# Nanobody design against a DUF6471 domain-containing protein from Bacillota

Target sequence: MNIKNEIKSYLAATGITMTELVERLNKDLPEDKKTSVQNLSNKLSRGSLRYDEAHQIAVAIGKRIEWVDNKKDDGQ

Starting nanobody (numbered sequentially, not by an antibody scheme): QVQLQESGGGLVQAGGSLRLSCAASGRIIFLATMGWYRQAPGKERELVATINYDGSTNYADSVRGRFTIARDNAKNTVYLQMNSLNPEDTAVYYCNAKVPLFGSSSTIDYWGQGTQVTVSS

Backbone model:
């Protein structure tokens, strides 16, 4: 799985730029708590995105991440 | 701006019940660990209960089995149902939201103004 390509595909599908994504992530935060486009880009390239960070990106682009049960066919 | 507003406090007799509400402005509730803390006069603020975004909960030993925390993401609201109240539960109750920061291992805390709960004997 390539998380960078997956997120870039969602951004392209929603029409949201990396700059716009960062603006949404930073909304209502003090300056010393804000992230940057460079920091986001680095995390995507290095594969260092935490689970909570992935949730924040999803929400910022109008998506959500869910755990769903696997379907299993017991005894059939 | 993120704001938390508590309501539902008041005066109640021992053995009674109250339900506190915490309304959040914005989208914070579904990303945050939400919680209730309380502070009695002359004491330090203490944790009462938390609820994570996935619905998992944690309770202080002193309230386990008597208090229930729940969240309603559609309303951006967190509740604390308090049953079997006793005078030692008398305190100002504060709503708290802990939001993970992007690009950092720390959180940012948001606090409400507090609501008074008074339990008479």
């Amino acid at each position: 799985m390539n998380i960078k390509n997956e997120i870039k595909s969602y951004l392209a599908a929603t029409g949201i730029t990396m700059t716009e994504l960062v603006e949404r992530l930073n909304k209502d935060l003090p300056e010393d708590k804000k992230t940057s486009v460079q920091n986001l880009s680095n995390k995507l390239s290095r594969g260092s995105l935490r689970y909570d960070e992935a949730h924040q990106i999803a929400v910022a682009i109008g998506k959500r991440i869910e755990w769903v049960d696997n379907k299993k066919d017991d005894g059939q | 701006q993120v704001q938390l507003q508590e309501s539902g406090g008041g005066l109640v007799q021992a053995g009674g019940s109250l339900r506190l509400s915490c309304a959040a402005s914005g989208r914070i509730i579904f990303l945050a660990t939400m919680g209730w803390y309380r502070q009695a006069p002359g004491k330090e603020r203490e944790l009462v209960a938390t609820i994570n975004y996935d619905g998992s909960t944690n309770y202080a030993d002193s309230v386990r089995g008597r208090f229930t925390i729940a969240r309603d993401n559609a309303k951006n609201t967190v509740y604390l149902q308090m049953n079997s109240l006793n005078p030692e539960d008398t305190a100002v109750y504060y709503c708290n939201a802990k939001v993970p920061l992007f690009g950092s291992s720390s959180t940012i805390d948001y606090w409400g103004q507090g609501t008074q709960v008074t339990v008479s004997s």

All structures and binding outcomes here come from computation, not measurement.

## CDR1 and the central stretch of CDR3

Round 1 combines R27K in CDR1 with S104Y in CDR3. Predicted engagement of the target wanes sharply relative to the starting design. Binder Arg27 sits near the like-charged target Lys27, and binder Ser104 makes a backbone hydrogen bond to target Arg50. Lysine keeps the positive charge while tyrosine adds considerable bulk, but the variant has no reliable docking and the two effects cannot be separated.

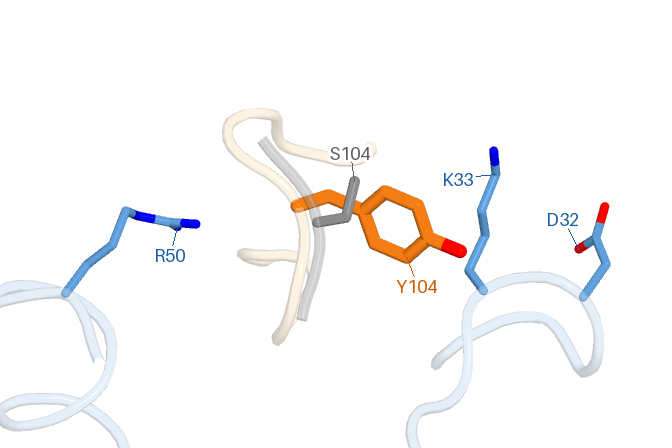
S104Y near target Asp32, Lys33 and Arg50, with the old side chain in gray, the new one in orange and target residues in blue. Dashes in these pictures mark polar contacts in a single prediction; only those that persist from model to model count as bonds in the text.

Round 2 makes the CDR3 replacement V99I, and this sequence is predicted to bind more loosely. Neither valine nor the slightly larger isoleucine touches the target consistently, so the contacts do not explain the loss.

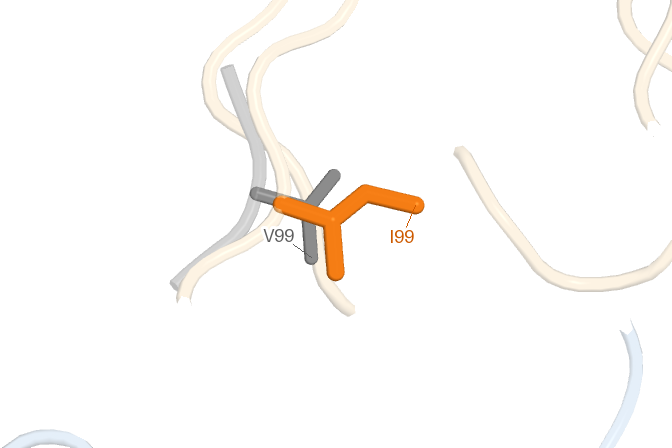
V99I, with no target residue close enough to draw.

Round 3 pairs L101F with S104N in CDR3. In summary, it is a predicted setback. Binder Leu101 rests against target Leu29 and Lys33 and, like Ser104, makes a backbone hydrogen bond to target Arg50. The larger side chains might disturb this arrangement, but the model cannot place the variant with confidence, and either could be responsible.

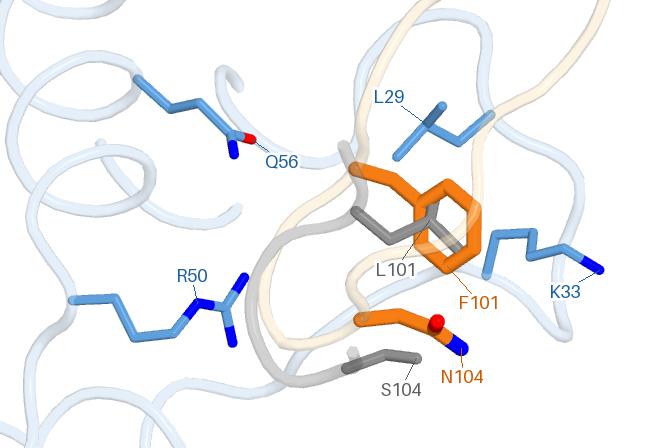
L101F and S104N with target Leu29, Lys33, Arg50 and Gln56.

Round 4 introduces G103P in CDR3, and modelled engagement falls steeply. The backbone of binder Gly103 hydrogen-bonds to Glu53 on a target helix. Proline has no amide hydrogen to donate and restricts the backbone, either of which could explain why no dependable binding geometry emerges.

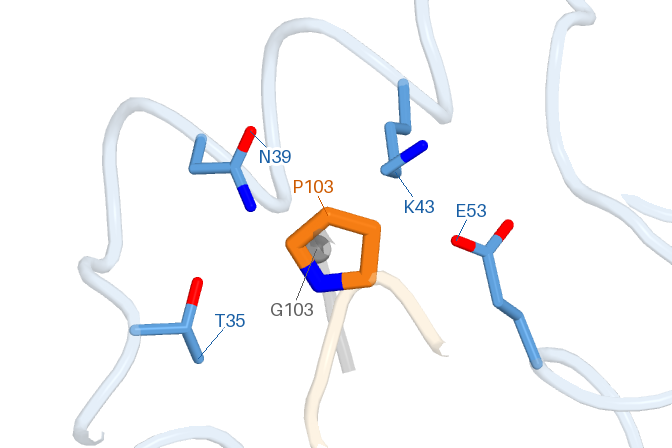
G103P with target Thr35, Asn39, Lys43 and Glu53.

Round 5 tests G103A with S104D, and the sequence is expected to hold the target less tightly. The original binder residues make backbone bonds to target Glu53 and Arg50, respectively. Alanine adds only a methyl group, and aspartate could in principle attract the arginine, yet the placement becomes uncertain. The loss cannot be assigned to one replacement.

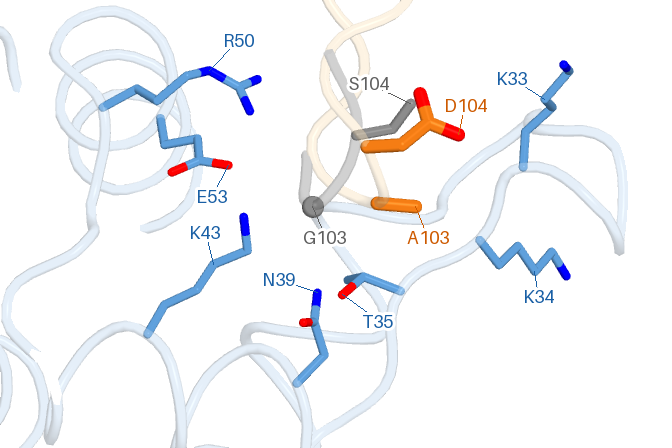
G103A and S104D with target residues including Asn39, Arg50 and Glu53.

Round 6 makes L101P, which amounts to a computed setback. Proline gives up the reach that lets binder Leu101 meet target Leu29 and Lys33, and it constrains a backbone that bonds to target Arg50. Both changes may matter, though the modelled complex is too uncertain to show this.

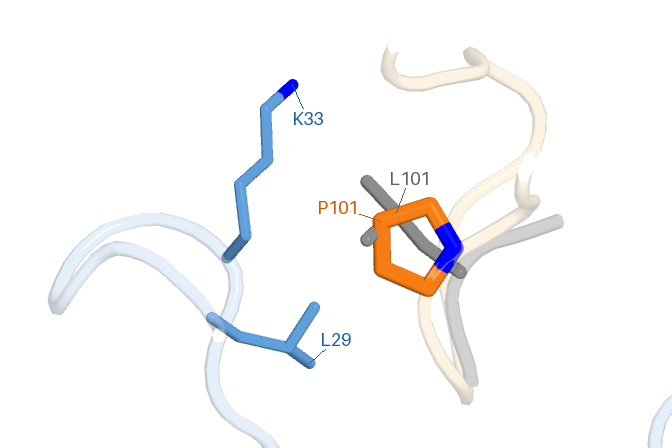
L101P with target Leu29 and Lys33.

## The nonpolar contacts of CDR1 and CDR3

Round 7 joins F30L in CDR1 to F102W in CDR3. Engagement is predicted to weaken greatly. Binder Phe30 lies against target Val59, while binder Phe102 nestles among target Leu25, Thr35, Leu40, Lys43, Leu49, Glu53 and Ile57. Tryptophan may be too large for that pocket, or leucine may cover Val59 less well. With both changed and no trustworthy docking, the cause stays open.

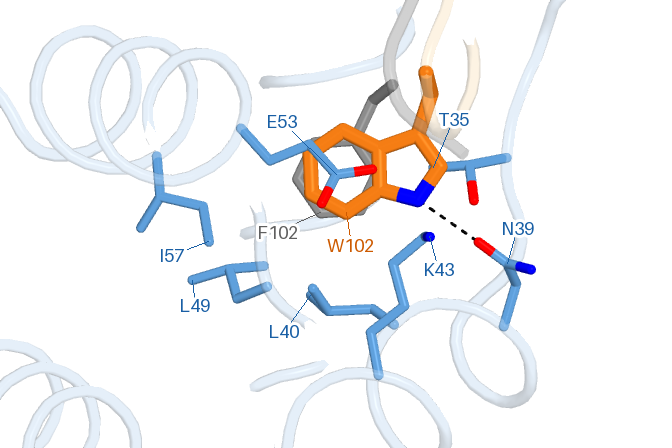
F102W with target residues including Leu40, Lys43, Leu49 and Ile57.

Round 8 combines L101T and G103Y, and the sequence is modelled as binding far more loosely. Threonine offers less nonpolar surface than binder Leu101 presents to target Leu29 and Lys33. Tyrosine puts a large ring where the binder backbone approaches target Glu53. Either could unseat CDR3, and the variant finds no well-defined position.

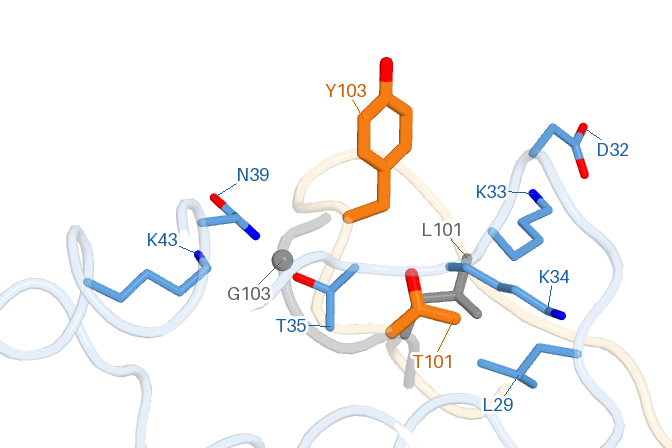
L101T and G103Y with target residues including Leu29, Lys33, Thr35 and Asn39.

Round 9 makes L31E in CDR1, and the predicted result is a major setback. Binder Leu31 leans on Gln56 in a target helix, whereas the glutamate variant cannot be placed reliably. A carboxylate is probably a poor substitute for nonpolar contact on a helix that also carries the acidic Asp52 and Glu53.

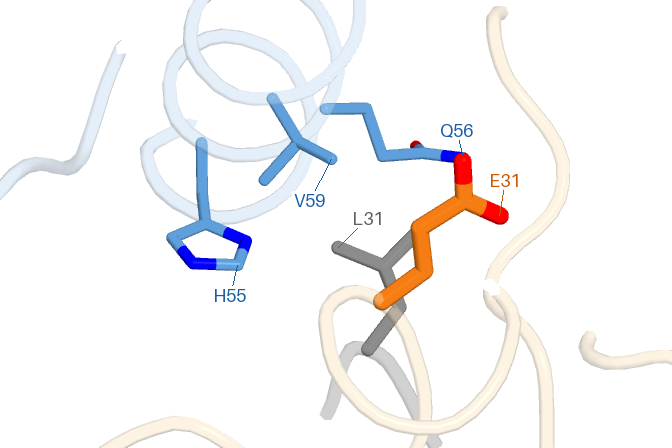
L31E with target His55, Gln56 and Val59.

Round 10 tests F102E, and computed engagement drops heavily. The binder loses the ring that fills the pocket lined by target Leu25, Leu40, Leu49 and Ile57, and no convincing complex results. Burying a negative charge there, beside target Glu53, would probably be costly even with target Lys43 nearby.

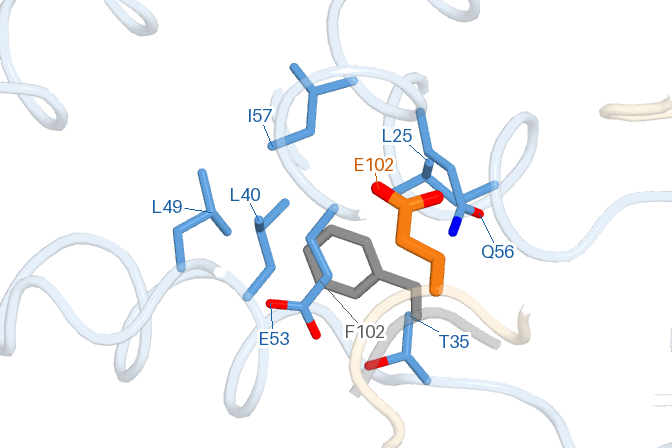
F102E, laid onto the earlier design's pose, with target residues including Leu25, Leu40, Leu49, Glu53 and Ile57.

## CDR3 along target Arg50 and Lys33

Round 11 introduces S105D, and this sequence is predicted to bind more tightly. Binder Ser105 only grazes Arg50 in a target loop, whereas aspartate forms a salt bridge with it. The gain plausibly comes from adding a complementary charge at a position that had little contact to lose. S105D is carried forward in the best design so far.

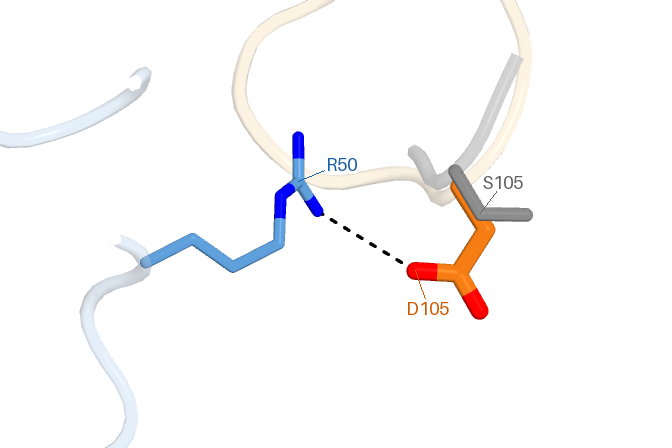
S105D with target Arg50.

Round 12 makes L101Y, a large predicted setback against that design. Tyrosine still meets target Leu29 and Lys33, but the backbone bond from binder position 101 to target Arg50 disappears.

Other contacts shift too. Binder Ile28, Phe30 and Pro100 lose their packing with target Gln56, His55 and Asp52, respectively. Binder Leu31 picks up target Gln56, binder Tyr53 reaches target His55, and the backbone of binder Phe102 bonds to target Gln56. The ring seems to change how the nanobody sits, and the new contacts apparently do not compensate.

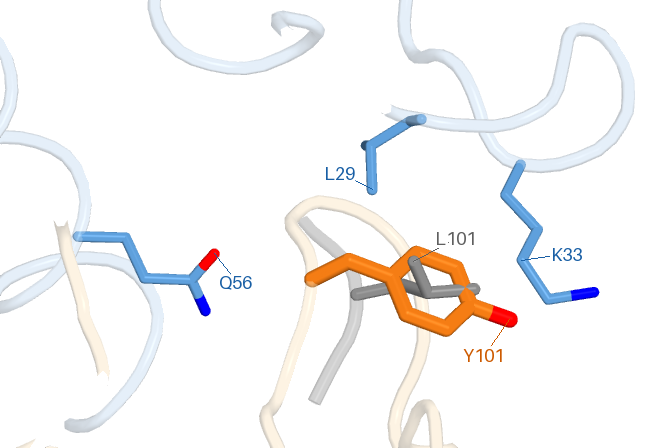
L101Y with target Leu29, Lys33 and Gln56.

Round 13 shortens a CDR3 side chain with I108V, and expected engagement wanes. Binder Ile108 rests on Pro30 in a target loop, while valine loses that contact and only brushes target Lys33. The extra carbon of isoleucine appears necessary to reach the proline ring.

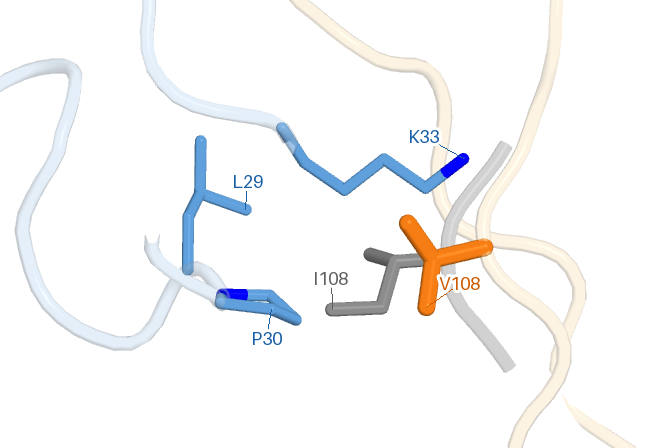
I108V with target Leu29, Pro30 and Lys33.

Round 14 pairs S104D with T107Y in CDR3, and the sequence is predicted to bind much more weakly. Binder Ser104 makes its backbone bond to target Arg50, and binder Thr107 has only glancing contact with target Lys33. The variant's docking is unresolved. Aspartate at 104 has again accompanied a loss, but since it is never tested alone, it cannot be singled out.

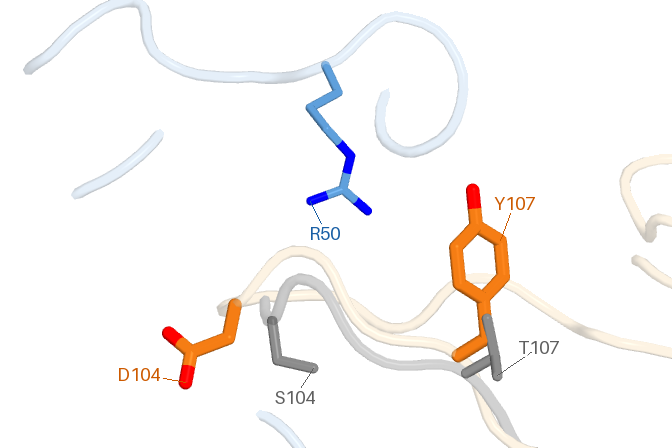
S104D and T107Y with target Arg50.

## CDR1 and CDR3 against the target helices

Round 15 makes R27N in CDR1, which the model judges a severe setback. In the best design so far, binder Arg27 hydrogen-bonds to the backbone of target Arg24 and lies against target Val59. Asparagine is probably too short to do both, and the variant has no secure placement. Arginine's reach and hydrogen bonding thus seem to outweigh any repulsion from this lysine-bearing part of the target.

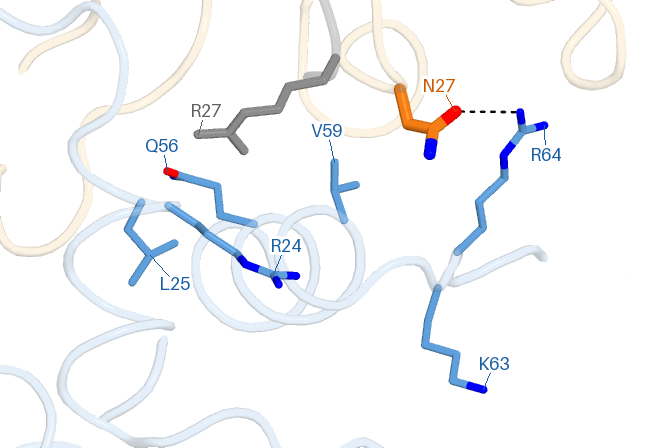
R27N with target residues including Arg24, Leu25 and Val59.

Round 16 tests G103R, and predicted engagement declines markedly. The backbone of binder Gly103 now bonds to both target Asn39 and Glu53. Arginine might pair with the glutamate in principle, but no credible docking appears. Together with the other variants here, this suggests that the position needs glycine's small size or backbone freedom.

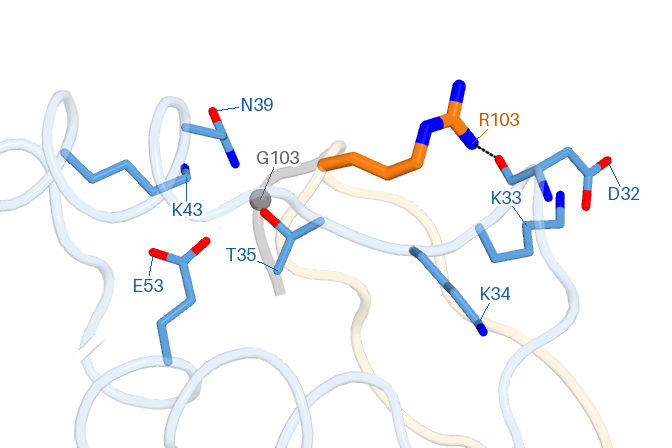
G103R with target residues including Lys33, Asn39, Lys43 and Glu53.

Round 17 introduces I28F in CDR1, and the sequence is computed to bind more tightly. Binder position 28 lies against target Gln56 and Val59 both before and after. Binder Leu31 gains packing with target Gln56, while binder Phe102 loses it. The broader ring may cover this helix face better than isoleucine does. I28F joins S105D in the best design so far.

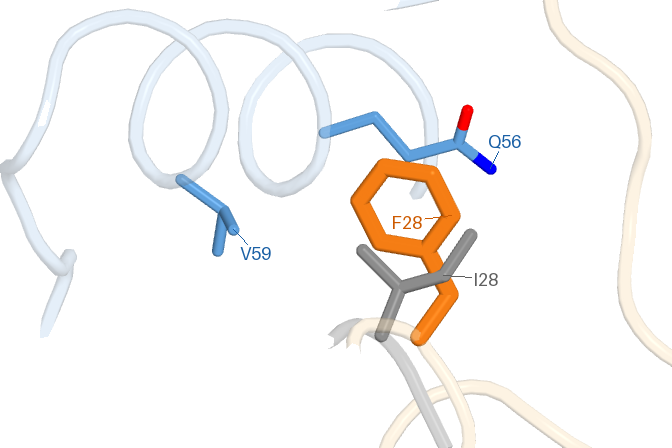
I28F with target Gln56 and Val59.

## CDR2

Round 18 combines Y53E and S56R, for a predicted improvement. Binder Tyr53 touches target Tyr51, and glutamate gives up that contact. Binder position 56 has no lasting target contact as either serine or arginine. The contacts therefore do not explain the gain, and neither replacement can be credited alone. Both are kept.

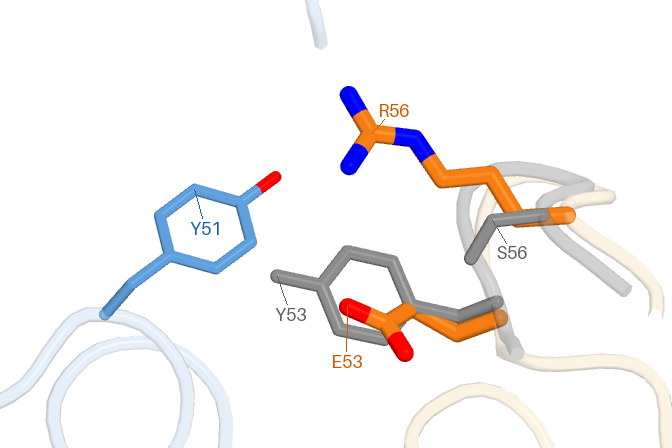
Y53E and S56R with target Tyr51.

## The complete interface

The best design overall carries I28F, Y53E, S56R and S105D. It is predicted to bind far better than the starting nanobody, and its interface is modelled with confidence.

Final sequence: QVQLQESGGGLVQAGGSLRLSCAASGRFIFLATMGWYRQAPGKERELVATINEDGRTNYADSVRGRFTIARDNAKNTVYLQMNSLNPEDTAVYYCNAKVPLFGSDSTIDYWGQGTQVTVSS

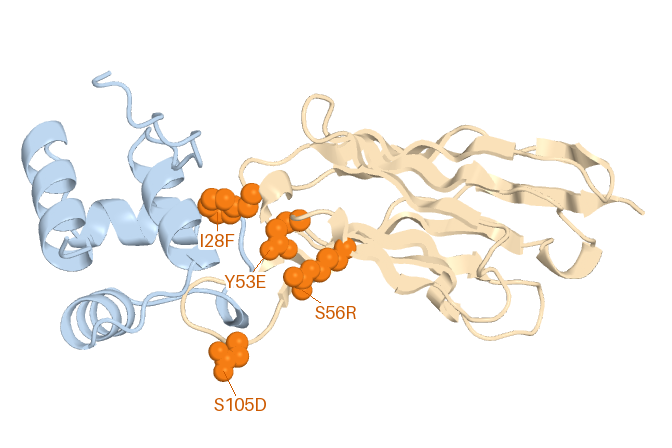
The whole final complex, with the target in pale blue, the binder in pale orange and side chains that differ from the start as orange spheres.

## What the target wants from a binder

The predictions favor a CDR3 with Phe102 in the pocket formed by target Leu25, Leu40, Leu49 and Ile57. On either side, binder Leu101 meets target Leu29 and Lys33, and binder Gly103 bonds through its backbone to target Asn39 and Glu53. Binder Pro100 rests on target Asp52 and makes a backbone bond to target Gln56. Target Arg50 is held by backbone bonds from binder Leu101 and Ser104 and by a salt bridge from Asp105. Binder position 108 does better with isoleucine, which reaches target Pro30.

In CDR1, the models favor Phe28, alongside the retained Phe30 and Leu31, as a nonpolar cover for the target helix bearing His55, Gln56 and Val59. Binder Arg27 supplies a long hydrogen-bond donor for the backbone of target Arg24 and Leu25. In CDR2, Glu53 and Arg56 are favored as a pair, without any steady target contact.

The predictions argue against glutamate at binder positions 31 or 102, proline or tyrosine at 101, proline or arginine at 103, asparagine at 27, isoleucine at 99 and valine at 108. Every variant that alters binder Ser104 also fares worse, though always alongside another replacement. Overall, they favor preserving the Leu101–Ser104 stretch and adding charge pairing or aromatic contact around it.